The binder covers a mostly helical surface of a bacterial plasmid stabilization protein, where nonpolar side chains lie among charged ones and a short strand runs along one edge. The binder is a nanobody, with three variable loops (CDR1, CDR2 and CDR3) on a supporting framework. All structures and binding outcomes here are predictions from modeled complexes, not measurements.

Target sequence: MPKRIRIAAEAEEELRSAIAWYNERRPKLGDELYAEAVDALDRLRETPVGAVPAHGSTAVPAPGSTAKDPVWRVFLKRFPYSVVYMVKGEEIQVIAFAHFKRRPGYWRK

Starting binder: QVQLQESGGGLVQAGGSLRLSCAASGSKLSEPFIGWYRQAPGKQREFVAISGEQRKNAAGSVKGRFTISRDNAKNTVYLQMNSLEPEDTAVYYCNVLNEPSYYWGQGTQVTVSA

In silico complex, binder last:
């Protein structure tokens, strides 16, 4: 069964800002970012409940991940962003849409 | 829980127009990103248009023919489709990305006959 996705307000705002930034530089480029973000979210919903993504998946441990409090990320294909998330039961909690140049782990306090 | 309901699809002759609606219920939309996608038989779902910021952008293949607008009081986004061509035939889906999640509608069929 697909998991539920919860998107933190901060993550949503990061995506809004990124879309606006790309669209200011080139028409429609931010729309492609949005489409890739939605694709990534769809893939996350299909991720089984578990501690470790399957081999060959794009999900990897994110900076600030611990055994007690695992944090994962998946990278977008064309854009220097990752979706940073946690898995809590049947819910995936997206906590950041993080640009590669942001301080690793900034999504933690 | 947000629920999305697309409507306004149907059969139309080439050169005609349709207006699709995507109504959200279960939560108020507050400046959401609302996108329209479509999927023709045997093809992958493709992006059509987005509204959510100061910009309303459409994919290049439909640019100038499709216009997206929104009515926040009704929690509804519209896709005005003009000068329709047979290659516009597809199931059209809306998608909303807005706290606390993102959501897909069930789709509405658009069929454009030659």

Residues are numbered sequentially along each chain, not by an antibody scheme. Each step mutates the running best, which at first is the starting binder.

Y102->I in the binder is predicted to weaken binding to the target. This CDR3 tyrosine rests against target I5, L41, D42 and R45 and hydrogen-bonds to L41 and D42. The variant cannot be placed reliably, but isoleucine has neither the broad ring nor the hydroxyl, which probably explains the loss. Tyrosine stays.

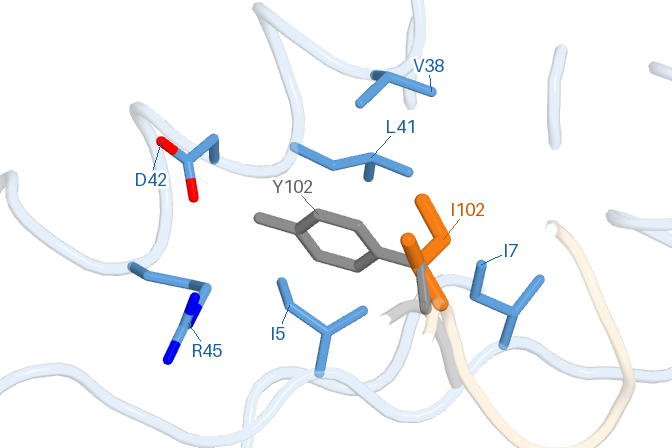
Y102->I near target I5, L41, D42 and R45, with the old side chain gray, the new one orange and target residues blue. Dashes in these pictures mark polar contacts in a single prediction; a bond that most other predictions lack is treated as absent in the text.

The P32->S/F33->T variant is expected to engage the target less strongly than the running best does. In CDR1, P32 only grazes target R16, while F33 lies against R16, I19 and Y34. No dependable complex emerges. Losing the nonpolar ring is a plausible cost, though removing proline may also loosen the loop. Both mutations are dropped.

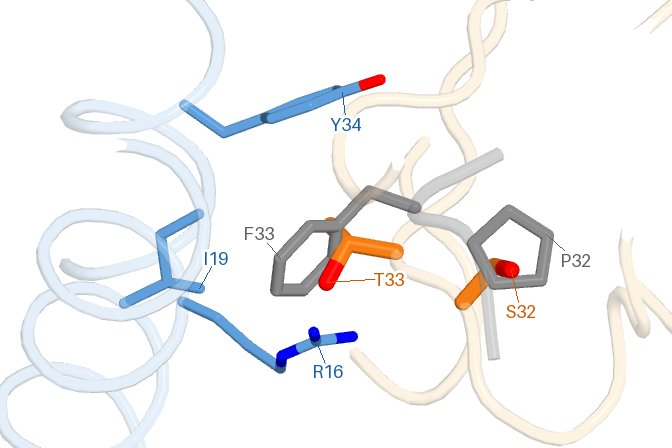
P32->S/F33->T beside target R16, I19 and Y34.

If I had to sum up the prediction for P100->L in a word, it'd be worse. P100 in CDR3 sits against target R6 and makes a backbone-to-backbone hydrogen bond with I7 in the strand. Leucine's placement is uncertain. Proline restricts its own backbone and may hold the loop ready for this pairing, and it is retained.

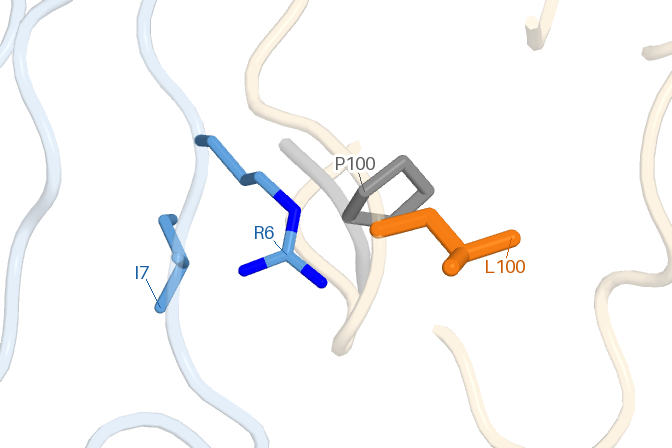
P100->L beside target R6 and I7.

E31->D/F33->V in the binder strengthens predicted binding. The shorter acid at CDR1 position 31 keeps the backbone hydrogen bond to target R16 and adds a salt bridge with it. V33 still meets target R16 and Y34 but no longer reaches I19, and binder N57 stops packing against target D31. The new charge pair may outweigh these losses, although neither mutation is tested alone. This becomes the running best.

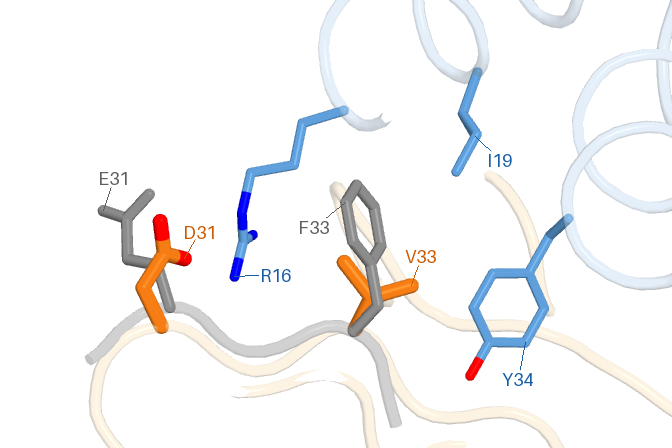
E31->D/F33->V with target R16, I19 and Y34.

The I50->F/N57->L variant is predicted to engage the target far less strongly than the running best does, and is set aside. In CDR2, I50 contacts target D31 and Y34, and N57 now hydrogen-bonds to target N23. With no trustworthy structure of the variant, I can only suggest that the ring crowds its site or that leucine's lack of a polar group matters.

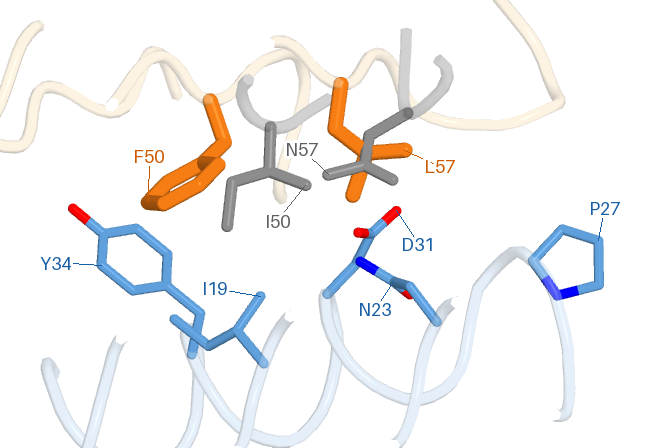
I50->F/N57->L near target N23, D31 and Y34.

Summed up briefly, the computed outcome of P100->Y is far worse. Proline's contacts with target R6 and I7 give way to an unresolved arrangement. Two different replacements have now fared poorly, suggesting that backbone shape counts for more here than side-chain size. P100 remains.

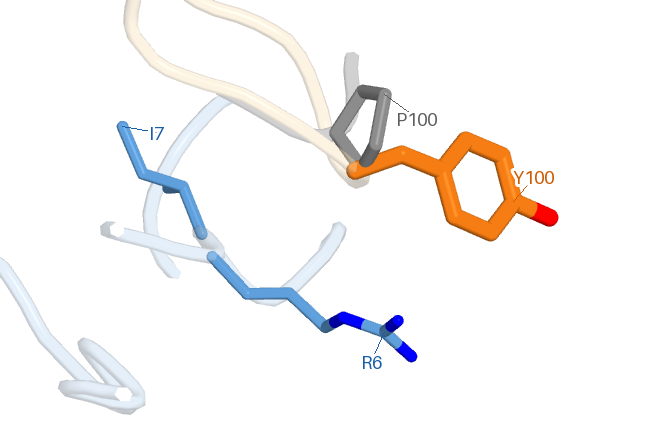
P100->Y beside target R6 and I7.

Y102->R in the binder weakens modeled binding. Arginine could in principle pair with target D42, but it would also bring positive charge near target R45 and replace a ring lying against nonpolar I5, V38 and L41. That mismatch is an inference, since the variant has no reliable placement. The running best is unchanged.

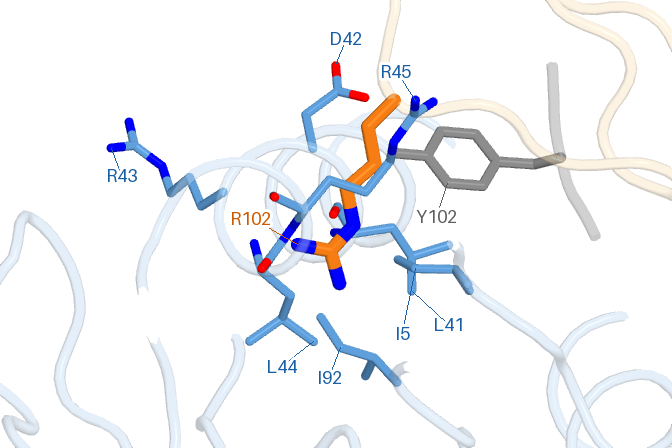
Y102->R laid onto the earlier design's pose, near target I5, L41, D42 and R45.

The D31->F/P32->Y variant is expected to engage the target much less strongly than the running best does. Phenylalanine cannot reproduce binder D31's salt bridge to target R16, and tyrosine adds bulk where proline only brushes that arginine. Either could be responsible, as the new contacts are unknown. Neither is kept.

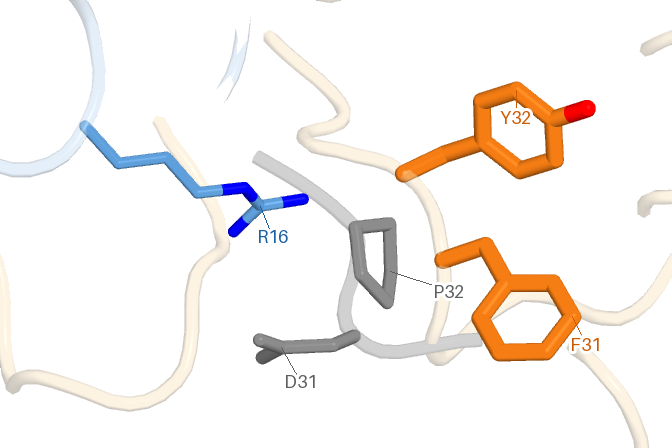
D31->F/P32->Y overlaid on the earlier pose, beside target R16.

My short verdict on the prediction for I50->D/E99->N is far worse. Binder E99, in CDR3, makes a backbone hydrogen bond to target E12, which asparagine might preserve. Aspartate at 50, however, would put an acid beside target D31 in place of a nonpolar contact. Repulsion seems likely, but no credible complex confirms it, and the pair is discarded.

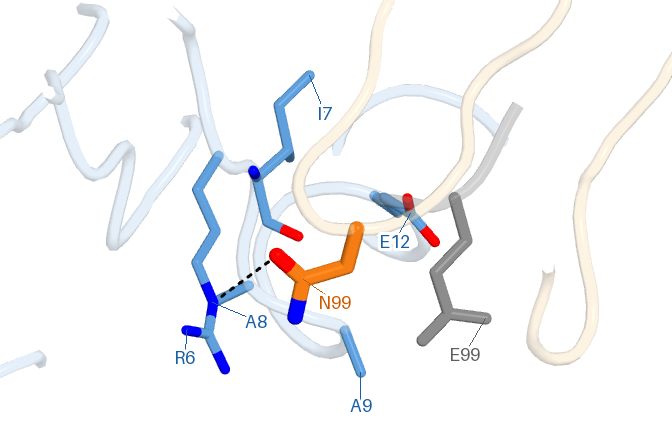
E99->N near target R6, A8, A9 and E12.

D31->V/I50->S in the binder is predicted to weaken binding greatly. Valine removes the charge that pairs with target R16, while serine offers little surface to target D31 and Y34. The variant's position is unsettled, and the two likely costs cannot be separated. The running best stands.

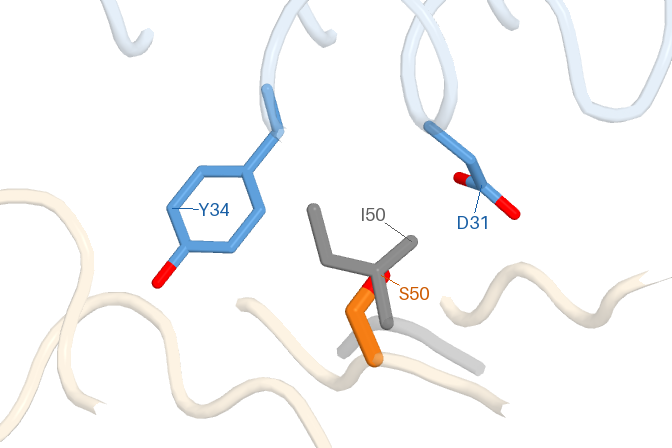
I50->S overlaid on the earlier pose, with target D31 and Y34.

The V33->M/I50->L variant is computed to engage the target more strongly than the running best does. The partners are unchanged: target R16 and Y34 for position 33, target D31 and Y34 for position 50. The contacts therefore don't explain the gain, though these nonpolar shapes may fit around Y34 more comfortably. Both mutations carry forward.

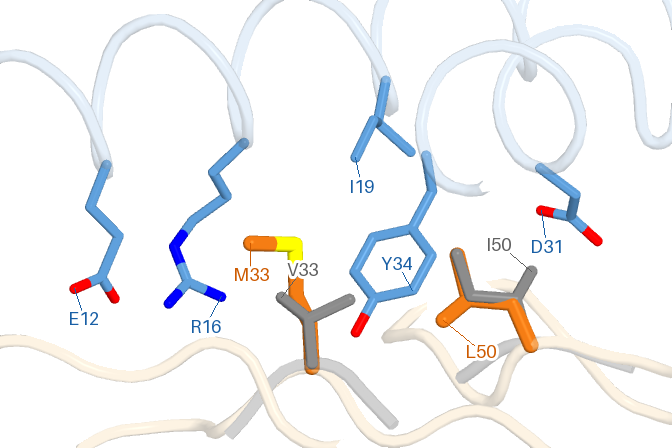
V33->M/I50->L around target R16, D31 and Y34.

If I had to sum up the prediction for L97->F in two words, they'd be much worse. Binder L97, in CDR3, contacts target I7, E12 and Y34. Phenylalanine gives up E12 but also reaches L15, V38, L41 and the target's own F97. Elsewhere, binder Y37 and F47 gain contacts, while binder N95 loses target V38 and binder Y102 loses its packing and backbone hydrogen bond with target D42. The ring may be displacing its neighbors, so more contacts need not mean a better fit. Leucine stays.

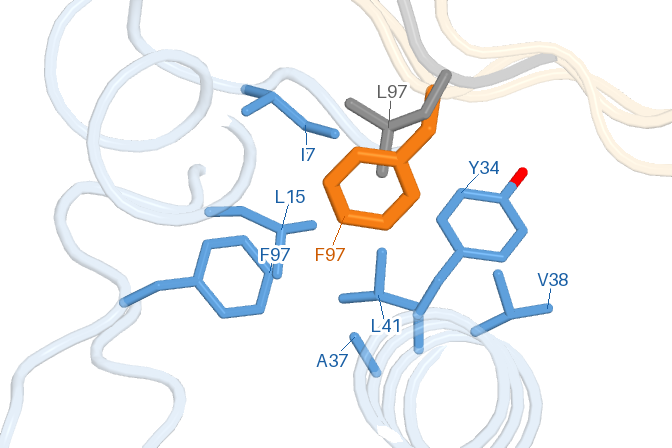
L97->F among target I7, L15, Y34, V38, L41 and F97.

R55->L in the binder is expected to strengthen binding. This CDR2 arginine has no lasting partner, whereas leucine settles against target R16 and I19 and makes a backbone hydrogen bond to N23. Binder M33 and E53 gain backbone hydrogen bonds to target Y34 and R16 respectively, and binder K56 meets target A20, although binder D31 loses its salt bridge. A compact, uncharged side chain probably lets the loop approach the positive R16. This is the new running best.

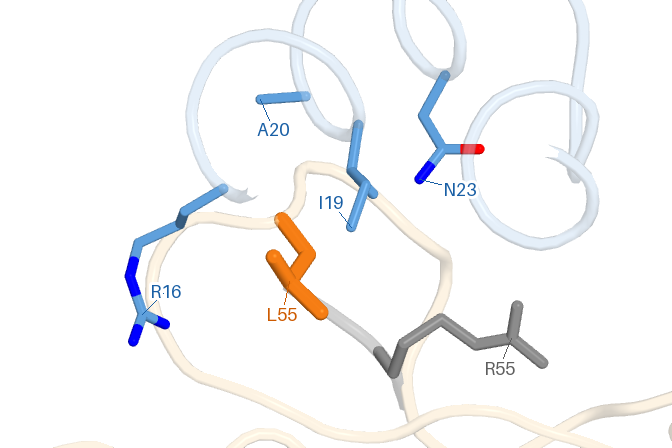
R55->L with target R16, I19, A20 and N23, the old binder laid onto the new pose.

The N57->P/E99->L variant is predicted to engage the target less strongly than the running best does. By now binder N57 packs against and hydrogen-bonds to target D31, which proline hardly reaches. L99 keeps the backbone bond to target E12 and adds contact with A9. The salt bridge to target R16 returns, but CDR2 trades contacts with target R16 and A20 for others with N23 and K28. Proline may be disturbing that loop, though its effect is not isolated. Both mutations are left behind.

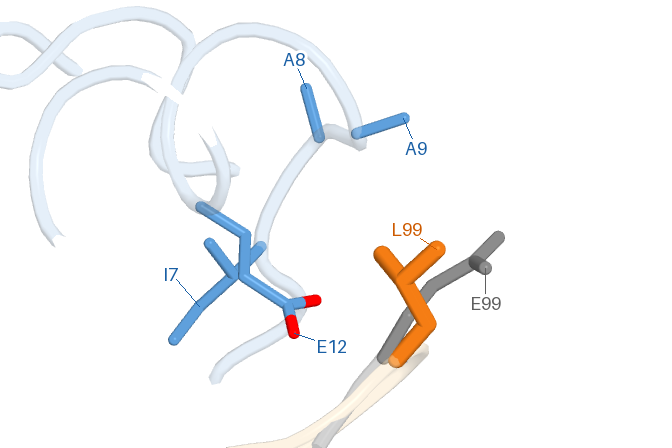
E99->L near target I7, A8, A9 and E12.

In a word, the modeled outcome of N98->Q/E99->Y is better. Position 98 only skims target E12, before and after. Y99 retains the backbone bond to E12, lies over target A8 and A9, and hydrogen-bonds to R6. Binder D31 regains its salt bridge, while M33 loses its backbone bond to target Y34. Small alanines leave room for a ring, so tyrosine plausibly helps, but glutamine may contribute too. Both are adopted.

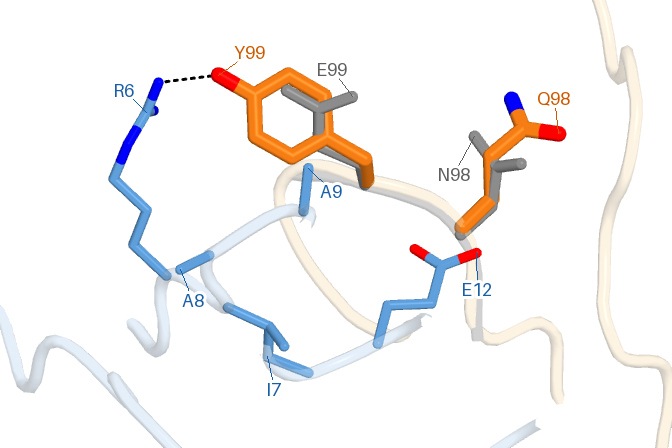
N98->Q/E99->Y with target R6, A8, A9 and E12.

L55->Y/S101->G in the binder sharply weakens predicted binding. Tyrosine keeps none of leucine's steady contacts with target R16, I19 and N23, and neighboring binder E53 and K56 lose contacts too. In CDR3, glycine lacks serine's hydrogen bond to the backbone of target I5 and merely brushes the strand. Either loss could matter, and new packing by binder Y37 and L97 apparently cannot compensate. The pair is rejected.

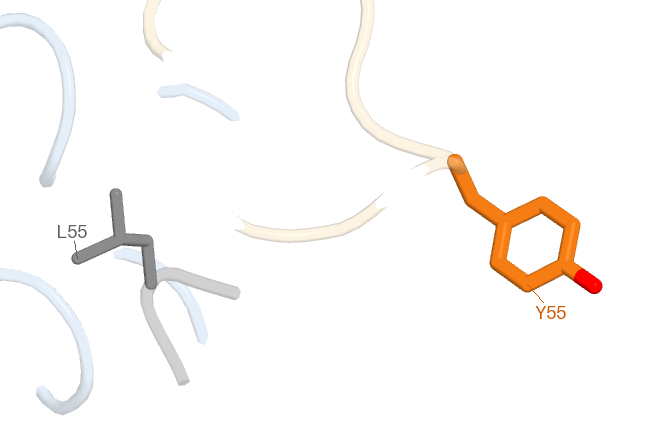
L55->Y, with the old binder laid onto the new pose.

The best design overall thus carries E31->D/F33->M/I50->L/R55->L/N98->Q/E99->Y. It is predicted to bind far better than the starting binder, and its interface is modeled with confidence.

Final binder: QVQLQESGGGLVQAGGSLRLSCAASGSKLSDPMIGWYRQAPGKQREFVALSGEQLKNAAGSVKGRFTISRDNAKNTVYLQMNSLEPEDTAVYYCNVLQYPSYYWGQGTQVTVSA

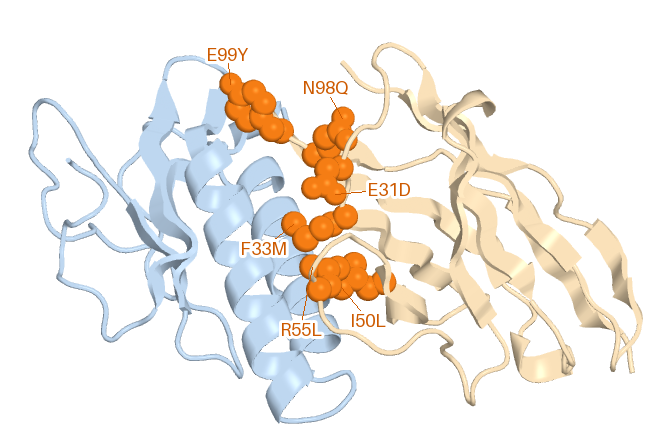
The whole final complex, with the target pale blue, the binder pale orange and side chains that differ from the start as orange spheres.

For this target, the predictions favor a CDR3 that follows the strand with proline at 100 and probably tyrosine at 99 and serine at 101. Leucine suits binder position 97, and tyrosine at 102 spans nonpolar residues while hydrogen-bonding to target D42. Binder framework residues R45 and W104 also engage D42, though neither is varied. Along the helices, the favored choices are leucine at binder 55 and, on evidence from paired mutations, aspartate at 31 facing target R16, methionine at 33 and leucine at 50 around target Y34, and asparagine at 57 facing target D31. The predictions discourage replacing binder P100 or Y102 and putting phenylalanine at 97. Less certainly, they also discourage nonpolar residues at 31 or 57, polar ones at 50, and aromatic rings at 50 or 55.